User: The target is a bacterial flavin reductase like domain-containing protein.

Target sequence: MDVHEDDSPTLREVMSSYPTGVTIVAGCDEDGQPYGLTVNSFTSVSLEPPLVLVCIGHTSTSHDRLVAASHFAVNVLSSGQSDLAMRFASEPSEGRFDDVSWRASEYGVPILEETTAWLECRMHAVLDGGDHSIVVGHVLRASAGDRPALLFHRGRLSPTAP

Starting antibody Fv: VH: QVQLVQSGAEVKKPGSSVKVSCKASGGSFSSNQVSWVRQAPGQGLEYLGYIIVAVDITNYNEKFKGRVTITADKSTSTAYMELSSLRSEDTAVYYCARNLEPNKDVDYETEVWGQGTMVTVSS VL: DVVMTQSPLSLPVTLGQPASISCRSSQSLKDFFGVSQLNWFQQRPGQSPRRLIYKAIFRASGVPDRFSGSGSGTDFTLKISRVEAEDVGVYYCMQAVTTPPTFGQGTKLEIK

Computed backbone of the complex, before any changes:
Amino acid sequence: MDVHEDDSPTLREVMSSYPTGVTIVAGCDEDGQPYGLTVNSFTSVSLEPPLVLVCIGHTSTSHDRLVAASHFAVNVLSSGQSDLAMRFASEPSEGRFDDVSWRASEYGVPILEETTAWLECRMHAVLDGGDHSIVVGHVLRASAGDRPALLFHRGRLSPTAP
Amino acid sequence: QVQLVQSGAEVKKPGSSVKVSCKASGGSFSSNQVSWVRQAPGQGLEYLGYIIVAVDITNYNEKFKGRVTITADKSTSTAYMELSSLRSEDTAVYYCARNLEPNKDVDYETEVWGQGTMVTVSS
Amino acid sequence: DVVMTQSPLSLPVTLGQPASISCRSSQSLKDFFGVSQLNWFQQRPGQSPRRLIYKAIFRASGVPDRFSGSGSGTDFTLKISRVEAEDVGVYYCMQAVTTPPTFGQGTKLEIK
Repeated sequence: MDVHEDDSPTLREVMSSYPTGVTIVAGCDEDGQPYGLTVNSFTSVSLEPPLVLVCIGHTSTSHDRLVAASHFAVNVLSSGQSDLAMRFASEPSEGRFDDVSWRASEYGVPILEETTAWLECRMHAVLDGGDHSIVVGHVLRASAGDRPALLFHRGRLSPTAP
Repeated sequence: QVQLVQSGAEVKKPGSSVKVSCKASGGSFSSNQVSWVRQAPGQGLEYLGYIIVAVDITNYNEKFKGRVTITADKSTSTAYMELSSLRSEDTAVYYCARNLEPNKDVDYETEVWGQGTMVTVSS
Repeated sequence: DVVMTQSPLSLPVTLGQPASISCRSSQSLKDFFGVSQLNWFQQRPGQSPRRLIYKAIFRASGVPDRFSGSGSGTDFTLKISRVEAEDVGVYYCMQAVTTPPTFGQGTKLEIK
């Protein structure tokens, strides 16, 4: 895409046409307090070893804690969780987990209830992605259910079709 | 309790370099993002860049055309900003700041700014 | 770079009265999820800056209720419901949606 003209779409506009799922990437600090943020830049990287990545903006609320962590979770949101997606994208970090159904995994990271899938990851690498960190996780455990996924496309959160 | 203490004022000639230090005390240094911002006399704030200490990743304002270098030394809990090829318009107070992220729910430390370092470039 | 334009640049206010500062950006500050990444800072005389508002509308920790932020996209407002003597200083908006973060020119608030 060539964006040299006044009416040319920005990179942000072009990328908004790429539909994605929506995740909450989450961890716990040394005091056991959960933190998390909404991320749609999630993808698989490798099957052997089992690797995934997420891209986390340097100014994002939980960035510094996440890149310094040993473990994190990727909670793939279901179609009924659009309000949760917005809470973790826009509201103050304090109180994000209030009234949210979650459990600590075997490795101490938040696994949210009613998701379409979740992954528990050990930190594998953090790479320079410009104004984002590319966070690579080695998948230790994962689960997938049958709930329809939440879709993000052209700035809108919507359910996927049954 | 968290403090950022910067090195003292400097007077420099055009074409030279300055290296400002920013020493952190009272808190964890390795899990921080340290930013550098300057303020010319009687003018507003201008962002220079930042370093993510845990992973040694930097990002710079392109305006400075590679004249700025930001580093950190975990063993001394000190961040550095070096500005080279100084010009008279680089005369400013230079600030370091940590945790410009707006919340404190995991990190017990709030946003903290250093006291500022006056750098004067005399022609 | 994203240009941030503040109005007014000088704001004399009678003690106890409201104050309002406008900030306009040259492009939308909304991230992919529609959250405006706009911040307000206060710099008291002789002091380092301090964040007041983040994500356009949220008060930072320890900031009094008399400060509020509003707006979305490109047009933003900082309001002080009742100006106190300690509110004297320069106020800056800053965008954090693109690199580099950029500041407005500043608004100097003074008591008449």

Reply: Every structure and binding outcome discussed here comes from computation, and none from experiment.

User: The first trial is heavy D105H, numbering sequentially along each chain. What happens?

Reply: Heavy D105, in CDR-H3, rests against target S93. With histidine there, predicted binding is much weaker, and the antibody has no reliable placement on the target. A small acid has become a larger, mostly neutral ring, which may upset the loop, though one contact with a serine hardly explains so large an effect.

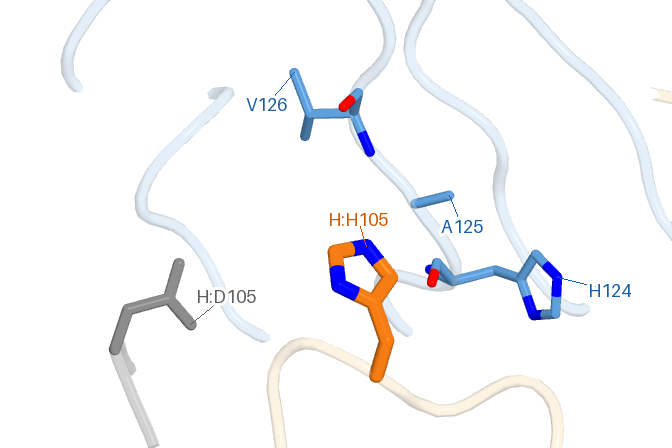
Heavy D105H with target H124, A125 and V126, the old binder overlaid on the new pose; the old side chain is gray, the new one orange and target residues blue. Throughout, dashed lines are the polar contacts of just the one model drawn; the text goes by what most predictions agree on, which may be fewer bonds.

User: What about light F58L?

Reply: Light F58, in CDR-L2, lies against target P92. The modelled interface deteriorates sharply, leaving the binding position uncertain. Aromatic rings stack well on proline, and branched leucine probably cannot reproduce that flat contact, despite being hydrophobic too.

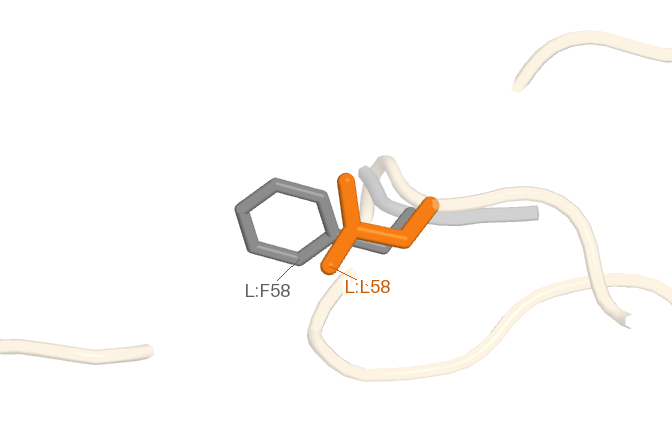
Light F58L, with the old binder overlaid on the new pose and no target residue near enough to draw.

User: How do heavy A54W and V55Q fare together?

Reply: These are CDR-H2 neighbors, with A54 touching target A68 and V55 touching target V126. The pair is far inferior by the score and yields no trustworthy complex. Tryptophan may be too bulky for an alanine's space, or glutamine too polar beside a valine, but their effects cannot be separated.

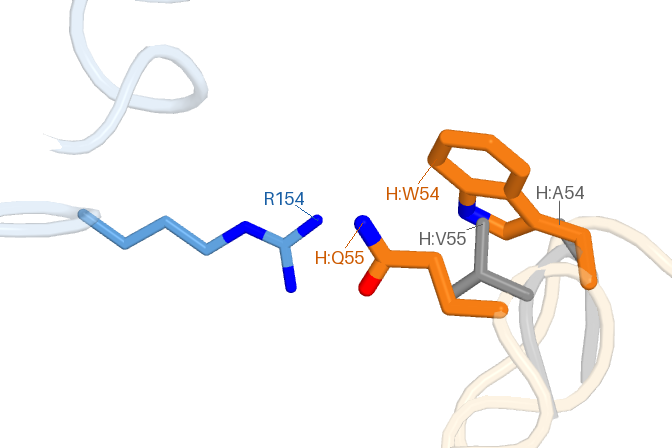
Heavy A54W and V55Q with target R154, the old binder overlaid on the new pose.

User: And heavy Y50Q combined with light D31W?

Reply: Heavy Y50, in CDR-H2, both hydrogen-bonds to target H58 and leans against it. Light D31, in CDR-L1, only grazes target R12. The combination is predicted to be very harmful, and no dependable arrangement emerges. Glutamine can hydrogen-bond but offers no ring to the histidine, while tryptophan adds bulk and removes a negative charge near an arginine. Either could be responsible.

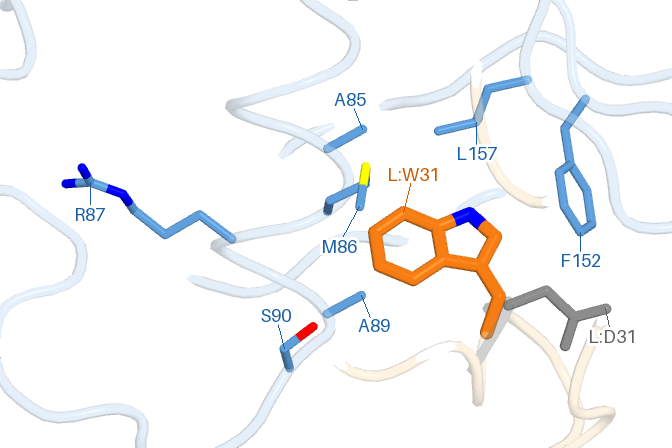
Light D31W with target residues including M86, A89 and F152, the old binder overlaid on the new pose.

User: What does heavy S31G do?

Reply: Heavy S31, in CDR-H1, makes faint contact with target D64 and A68. Predicted binding becomes far weaker, with the antibody's position in doubt. Such light contacts do not account for that; glycine may instead make the loop too flexible.

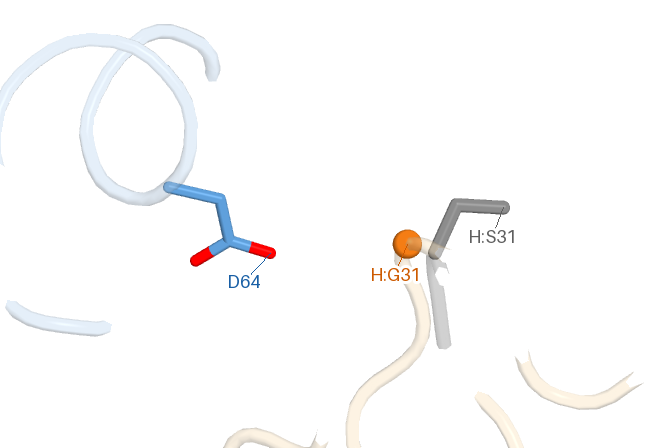
Heavy S31G with target D64, the old binder overlaid on the new pose.

User: And heavy S31K, at the same position?

Reply: This replaces the same serine beside target D64 and A68, and the modelled interface improves. Heavy K31 forms a salt bridge with target E30, and elsewhere heavy K104 comes to rest against target E94. Lysine's length and positive charge probably let it engage an acid beyond serine's reach. The mutation is carried forward in the best design so far.

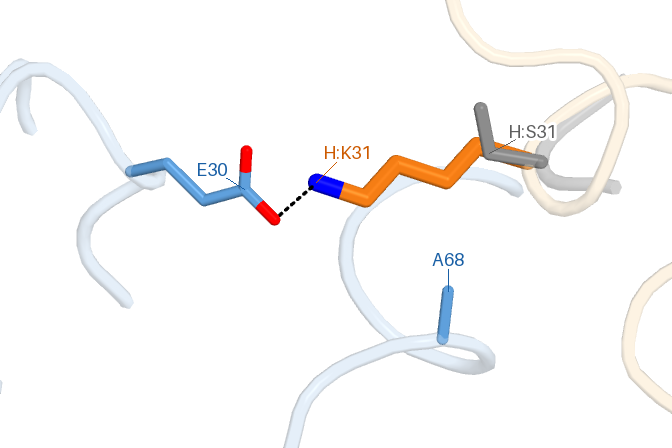
Heavy S31K with target E30 and A68.

User: Building on that, what comes of heavy I57K?

Reply: Heavy I57, in CDR-H2, sits against target D128. By the score, lysine is greatly inferior, and the complex cannot be modelled with confidence. A nearby acid does not guarantee a salt bridge. Isoleucine's compact, branched shape may support the local packing in a way that flexible lysine cannot.

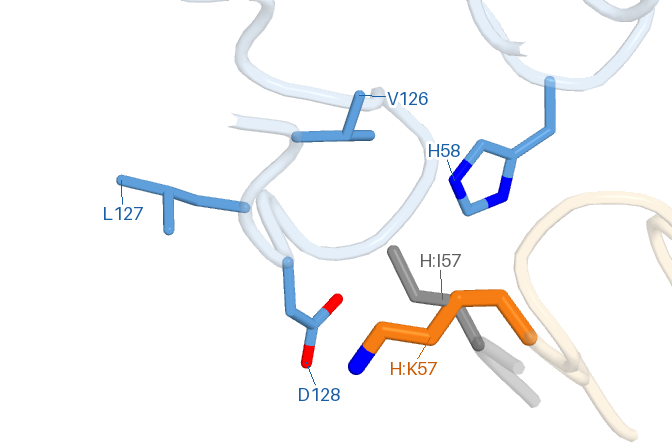
Heavy I57K with target H58, V126, L127 and D128.

User: How does heavy Q33D turn out?

Reply: Heavy Q33, in CDR-H1, hydrogen-bonds to target D64 and to the backbone of target H58. Aspartate is predicted to be severely harmful, leaving no credible binding geometry. It is shorter, lacks the amide's hydrogen-bond donor and would put a negative charge near target D64, all plausible causes.

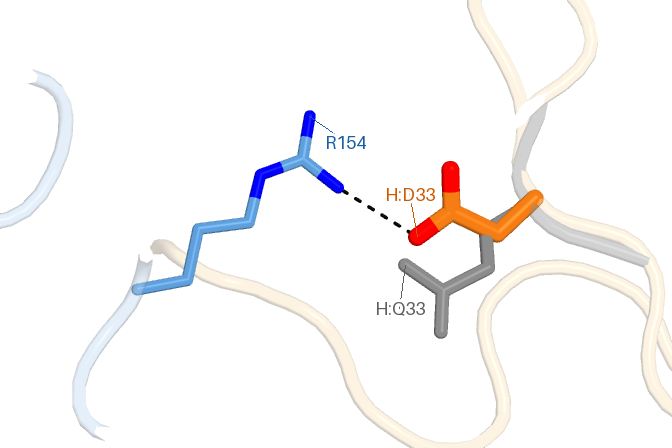
Heavy Q33D with target R154, the old binder overlaid on the new pose.

User: What about heavy Y50N alone?

Reply: This removes the tyrosine that gives target H58 both a hydrogen bond and a surface to lie against. Predicted binding is much weaker, and the placement is unreliable. With no second mutation involved, this trial points to the tyrosine itself: a small amide probably replaces neither its reach nor its ring.

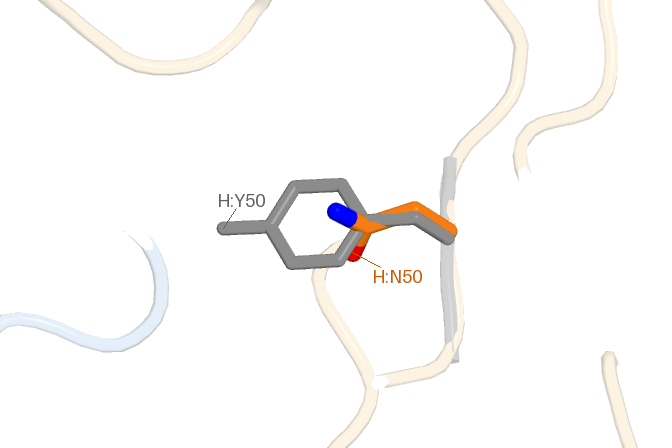
Heavy Y50N, with the old binder overlaid on the new pose and no target residue within drawing range.

User: What is the effect of heavy N103Y?

Reply: Heavy N103, in CDR-H3, just brushes target R65. The modelled interface deteriorates with tyrosine. The new ring does settle against target R65, so the contacts do not explain the decline. Its bulk may carry a cost in loop shape that outweighs the added contact.

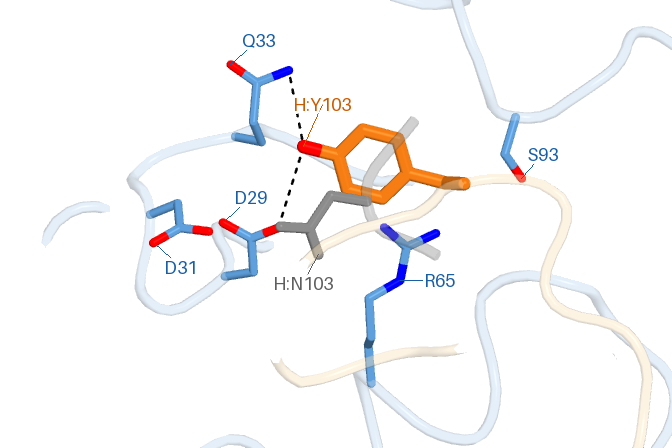
Heavy N103Y with target residues including D29, D31 and R65.

User: Suppose light D31Q and F58H are made together?

Reply: Light D31 is in marginal contact with target R12, while light F58 lies against target S90 and P92 in the best design so far. This variant is inferior by the score. Light Q31 still grazes the arginine, but light H58 holds no consistent contact.

Nearby, light K30 loses a backbone hydrogen bond to target R12, light F32 leaves target M15, and light F33 trades target N40 for M86 and L157. Heavy Q33 gains packing against target D64. Losing the phenylalanine's contact with proline is a plausible cause, consistent with light F58L, but the shifts in CDR-L1 could also matter.

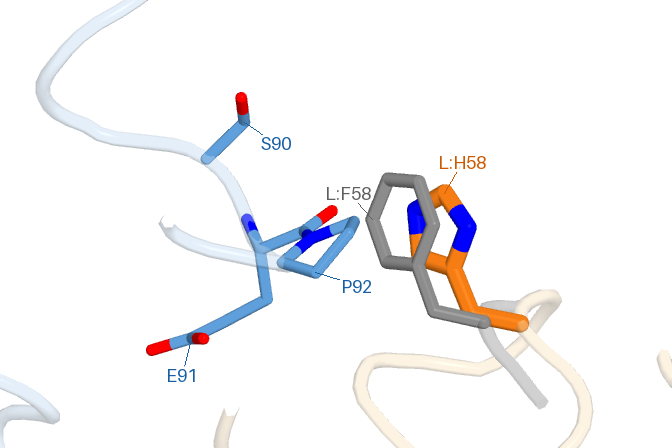
Light F58H with target S90, E91 and P92.

User: How about heavy Q33N?

Reply: The glutamine links target D64 and the backbone of target H58 through hydrogen bonds. With asparagine, the modelled interface deteriorates badly and no convincing complex forms. The amide is retained on a side chain one carbon shorter, so this result and heavy Q33D together suggest that reach matters here.

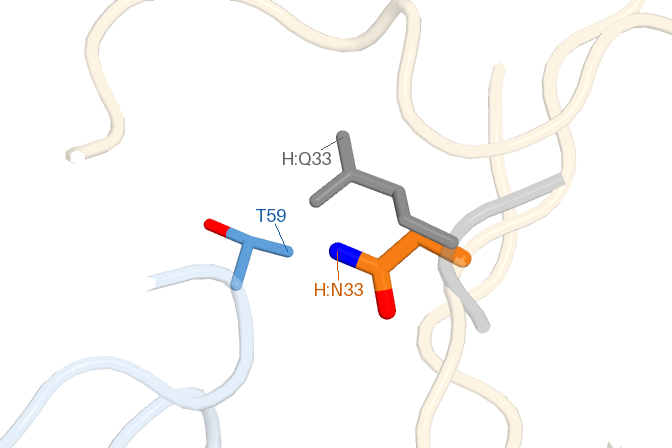
Heavy Q33N with target T59, the old binder overlaid on the new pose.

User: What happens with light F32E plus light A96I?

Reply: Light F32, in CDR-L1, presses against target R12 and M15, and light A96, in CDR-L3, scarcely reaches target T59. Predicted binding is much stronger, and both mutations join the best design so far.

Light I96 now packs against target T59. Light E32 only skims target R12, N40, F152 and G155, and light K30 loses its backbone hydrogen bond to target R12. Isoleucine may fill space that alanine leaves empty, and glutamate may suit the arginine's positive charge, although no salt bridge appears. Neither mutation is tested alone, so the gain belongs to the pair.

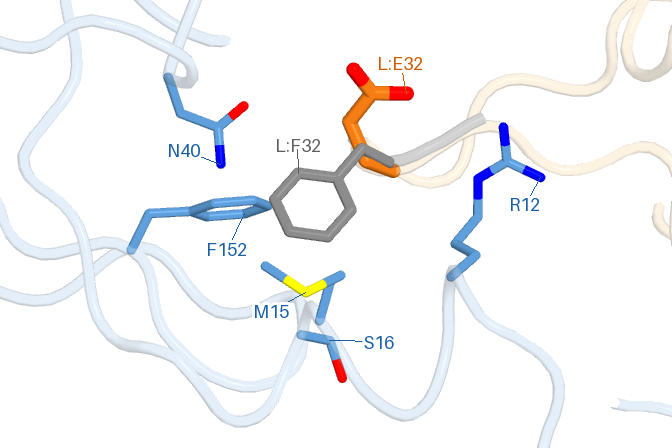
Light F32E with target residues including R12, M15, N40 and F152.

User: And heavy N99R?

Reply: Heavy N99, in CDR-H3, has only a glancing contact with target D64. Arginine is predicted to be helpful and is kept. It forms a salt bridge with target D64, hydrogen-bonds to the backbones of target H58 and T59, and lies along T59. Heavy E101 shifts from target T59 to target D64 and R65, which brings two acids close together. Arginine's long, positive side chain, rich in hydrogen-bond donors, probably more than offsets that repulsion.

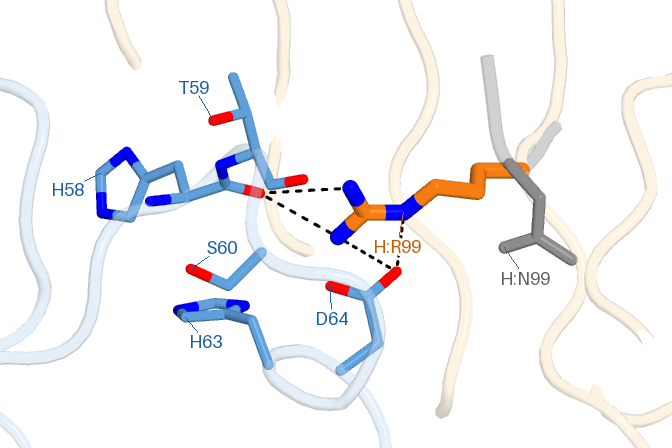
Heavy N99R with target residues including H58, T59 and D64.

User: What follows from heavy R99S with light Y54V?

Reply: Heavy R99 holds target H58, T59 and D64 as just described, and light Y54, a framework residue, lightly touches target P92. Together the mutations make predicted binding weaker. Heavy S99 hardly reaches target D64, and light V54 has no lasting contact. Packing also disappears between heavy E101 and target D64, and between heavy K104 and target D31. Losing the arginine's network is a likely contributor, given the preceding trial, though the valine's share is unknown.

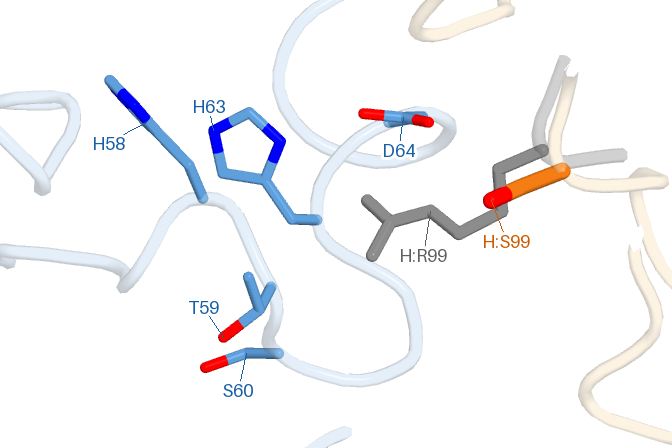
Heavy R99S with target residues including H58, T59 and D64.

User: How does light D31P compare with the best design so far?

Reply: Light D31 remains at the edge of contact with target R12. Proline is far inferior by the score, though it grazes the same arginine. Light E32 gains contact with target F152, while light K55 hydrogen-bonds to target T61, meets target E91 and escapes the like charge of target R96. Against that, heavy P102 loses target R65 and light V35 loses target S90. This mixed picture does not explain so large a drop; proline may distort the CDR-L1 backbone, or the aspartate may help organize the loop.

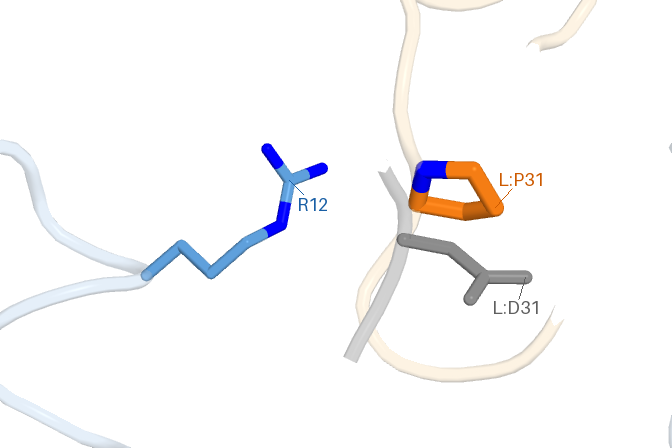
Light D31P with target R12.

User: And light K30E?

Reply: Light K30, in CDR-L1, now only brushes target R12. The mutation is predicted to be harmless but brings no clear gain, so lysine stays. Glutamate makes the same faint contact, which suggests that this side chain is too loosely engaged for its charge to matter much.

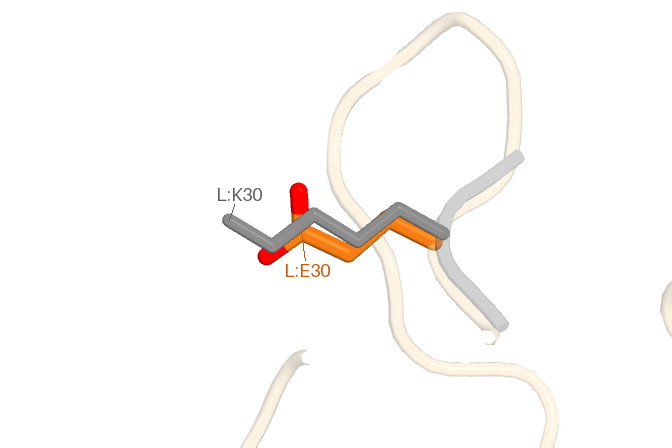
Light K30E, with no target residue close enough to show.

User: Which design is best overall?

Reply: It carries heavy S31K and N99R with light F32E and A96I. Its predicted binding is much stronger than the starting design's, and its interface is modelled with confidence.

Its sequence: VH: QVQLVQSGAEVKKPGSSVKVSCKASGGSFSKNQVSWVRQAPGQGLEYLGYIIVAVDITNYNEKFKGRVTITADKSTSTAYMELSSLRSEDTAVYYCARRLEPNKDVDYETEVWGQGTMVTVSS VL: DVVMTQSPLSLPVTLGQPASISCRSSQSLKDEFGVSQLNWFQQRPGQSPRRLIYKAIFRASGVPDRFSGSGSGTDFTLKISRVEAEDVGVYYCMQIVTTPPTFGQGTKLEIK

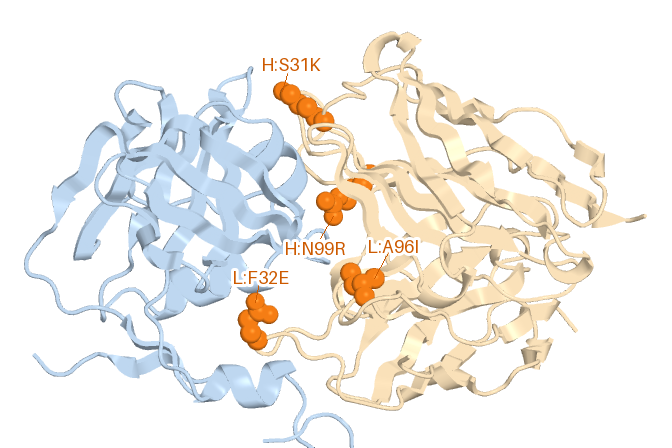
The whole final complex, with the target pale blue, the binder pale orange and the side chains that differ from the start as orange spheres.

User: What does this target want from a binder?

Reply: The predictions favor a hydrogen-bond network around target H58, T59 and D64, supplied by glutamine at heavy 33, tyrosine at heavy 50 and arginine at heavy 99. They also favor lysine at heavy 31, pairing with target E30.

Around that center, the preferred design keeps compact nonpolar side chains at heavy 52, 54, 55 and 57, along with aspartate at heavy 105 and light 31. Light F58 covers target P92, and light F33, never varied, rests against target T38, N40, A89 and F152. Isoleucine at light 96 and glutamate at light 32 are favored as a pair.

The predictions argue against shortening heavy Q33, replacing heavy Y50 or light F58 with smaller side chains, and placing glycine at heavy 31 or proline at light 31. Added charge or bulk seems to help only where it fits: lysine at heavy 57 and tyrosine at heavy 103 both weaken predicted binding, despite having plausible partners nearby.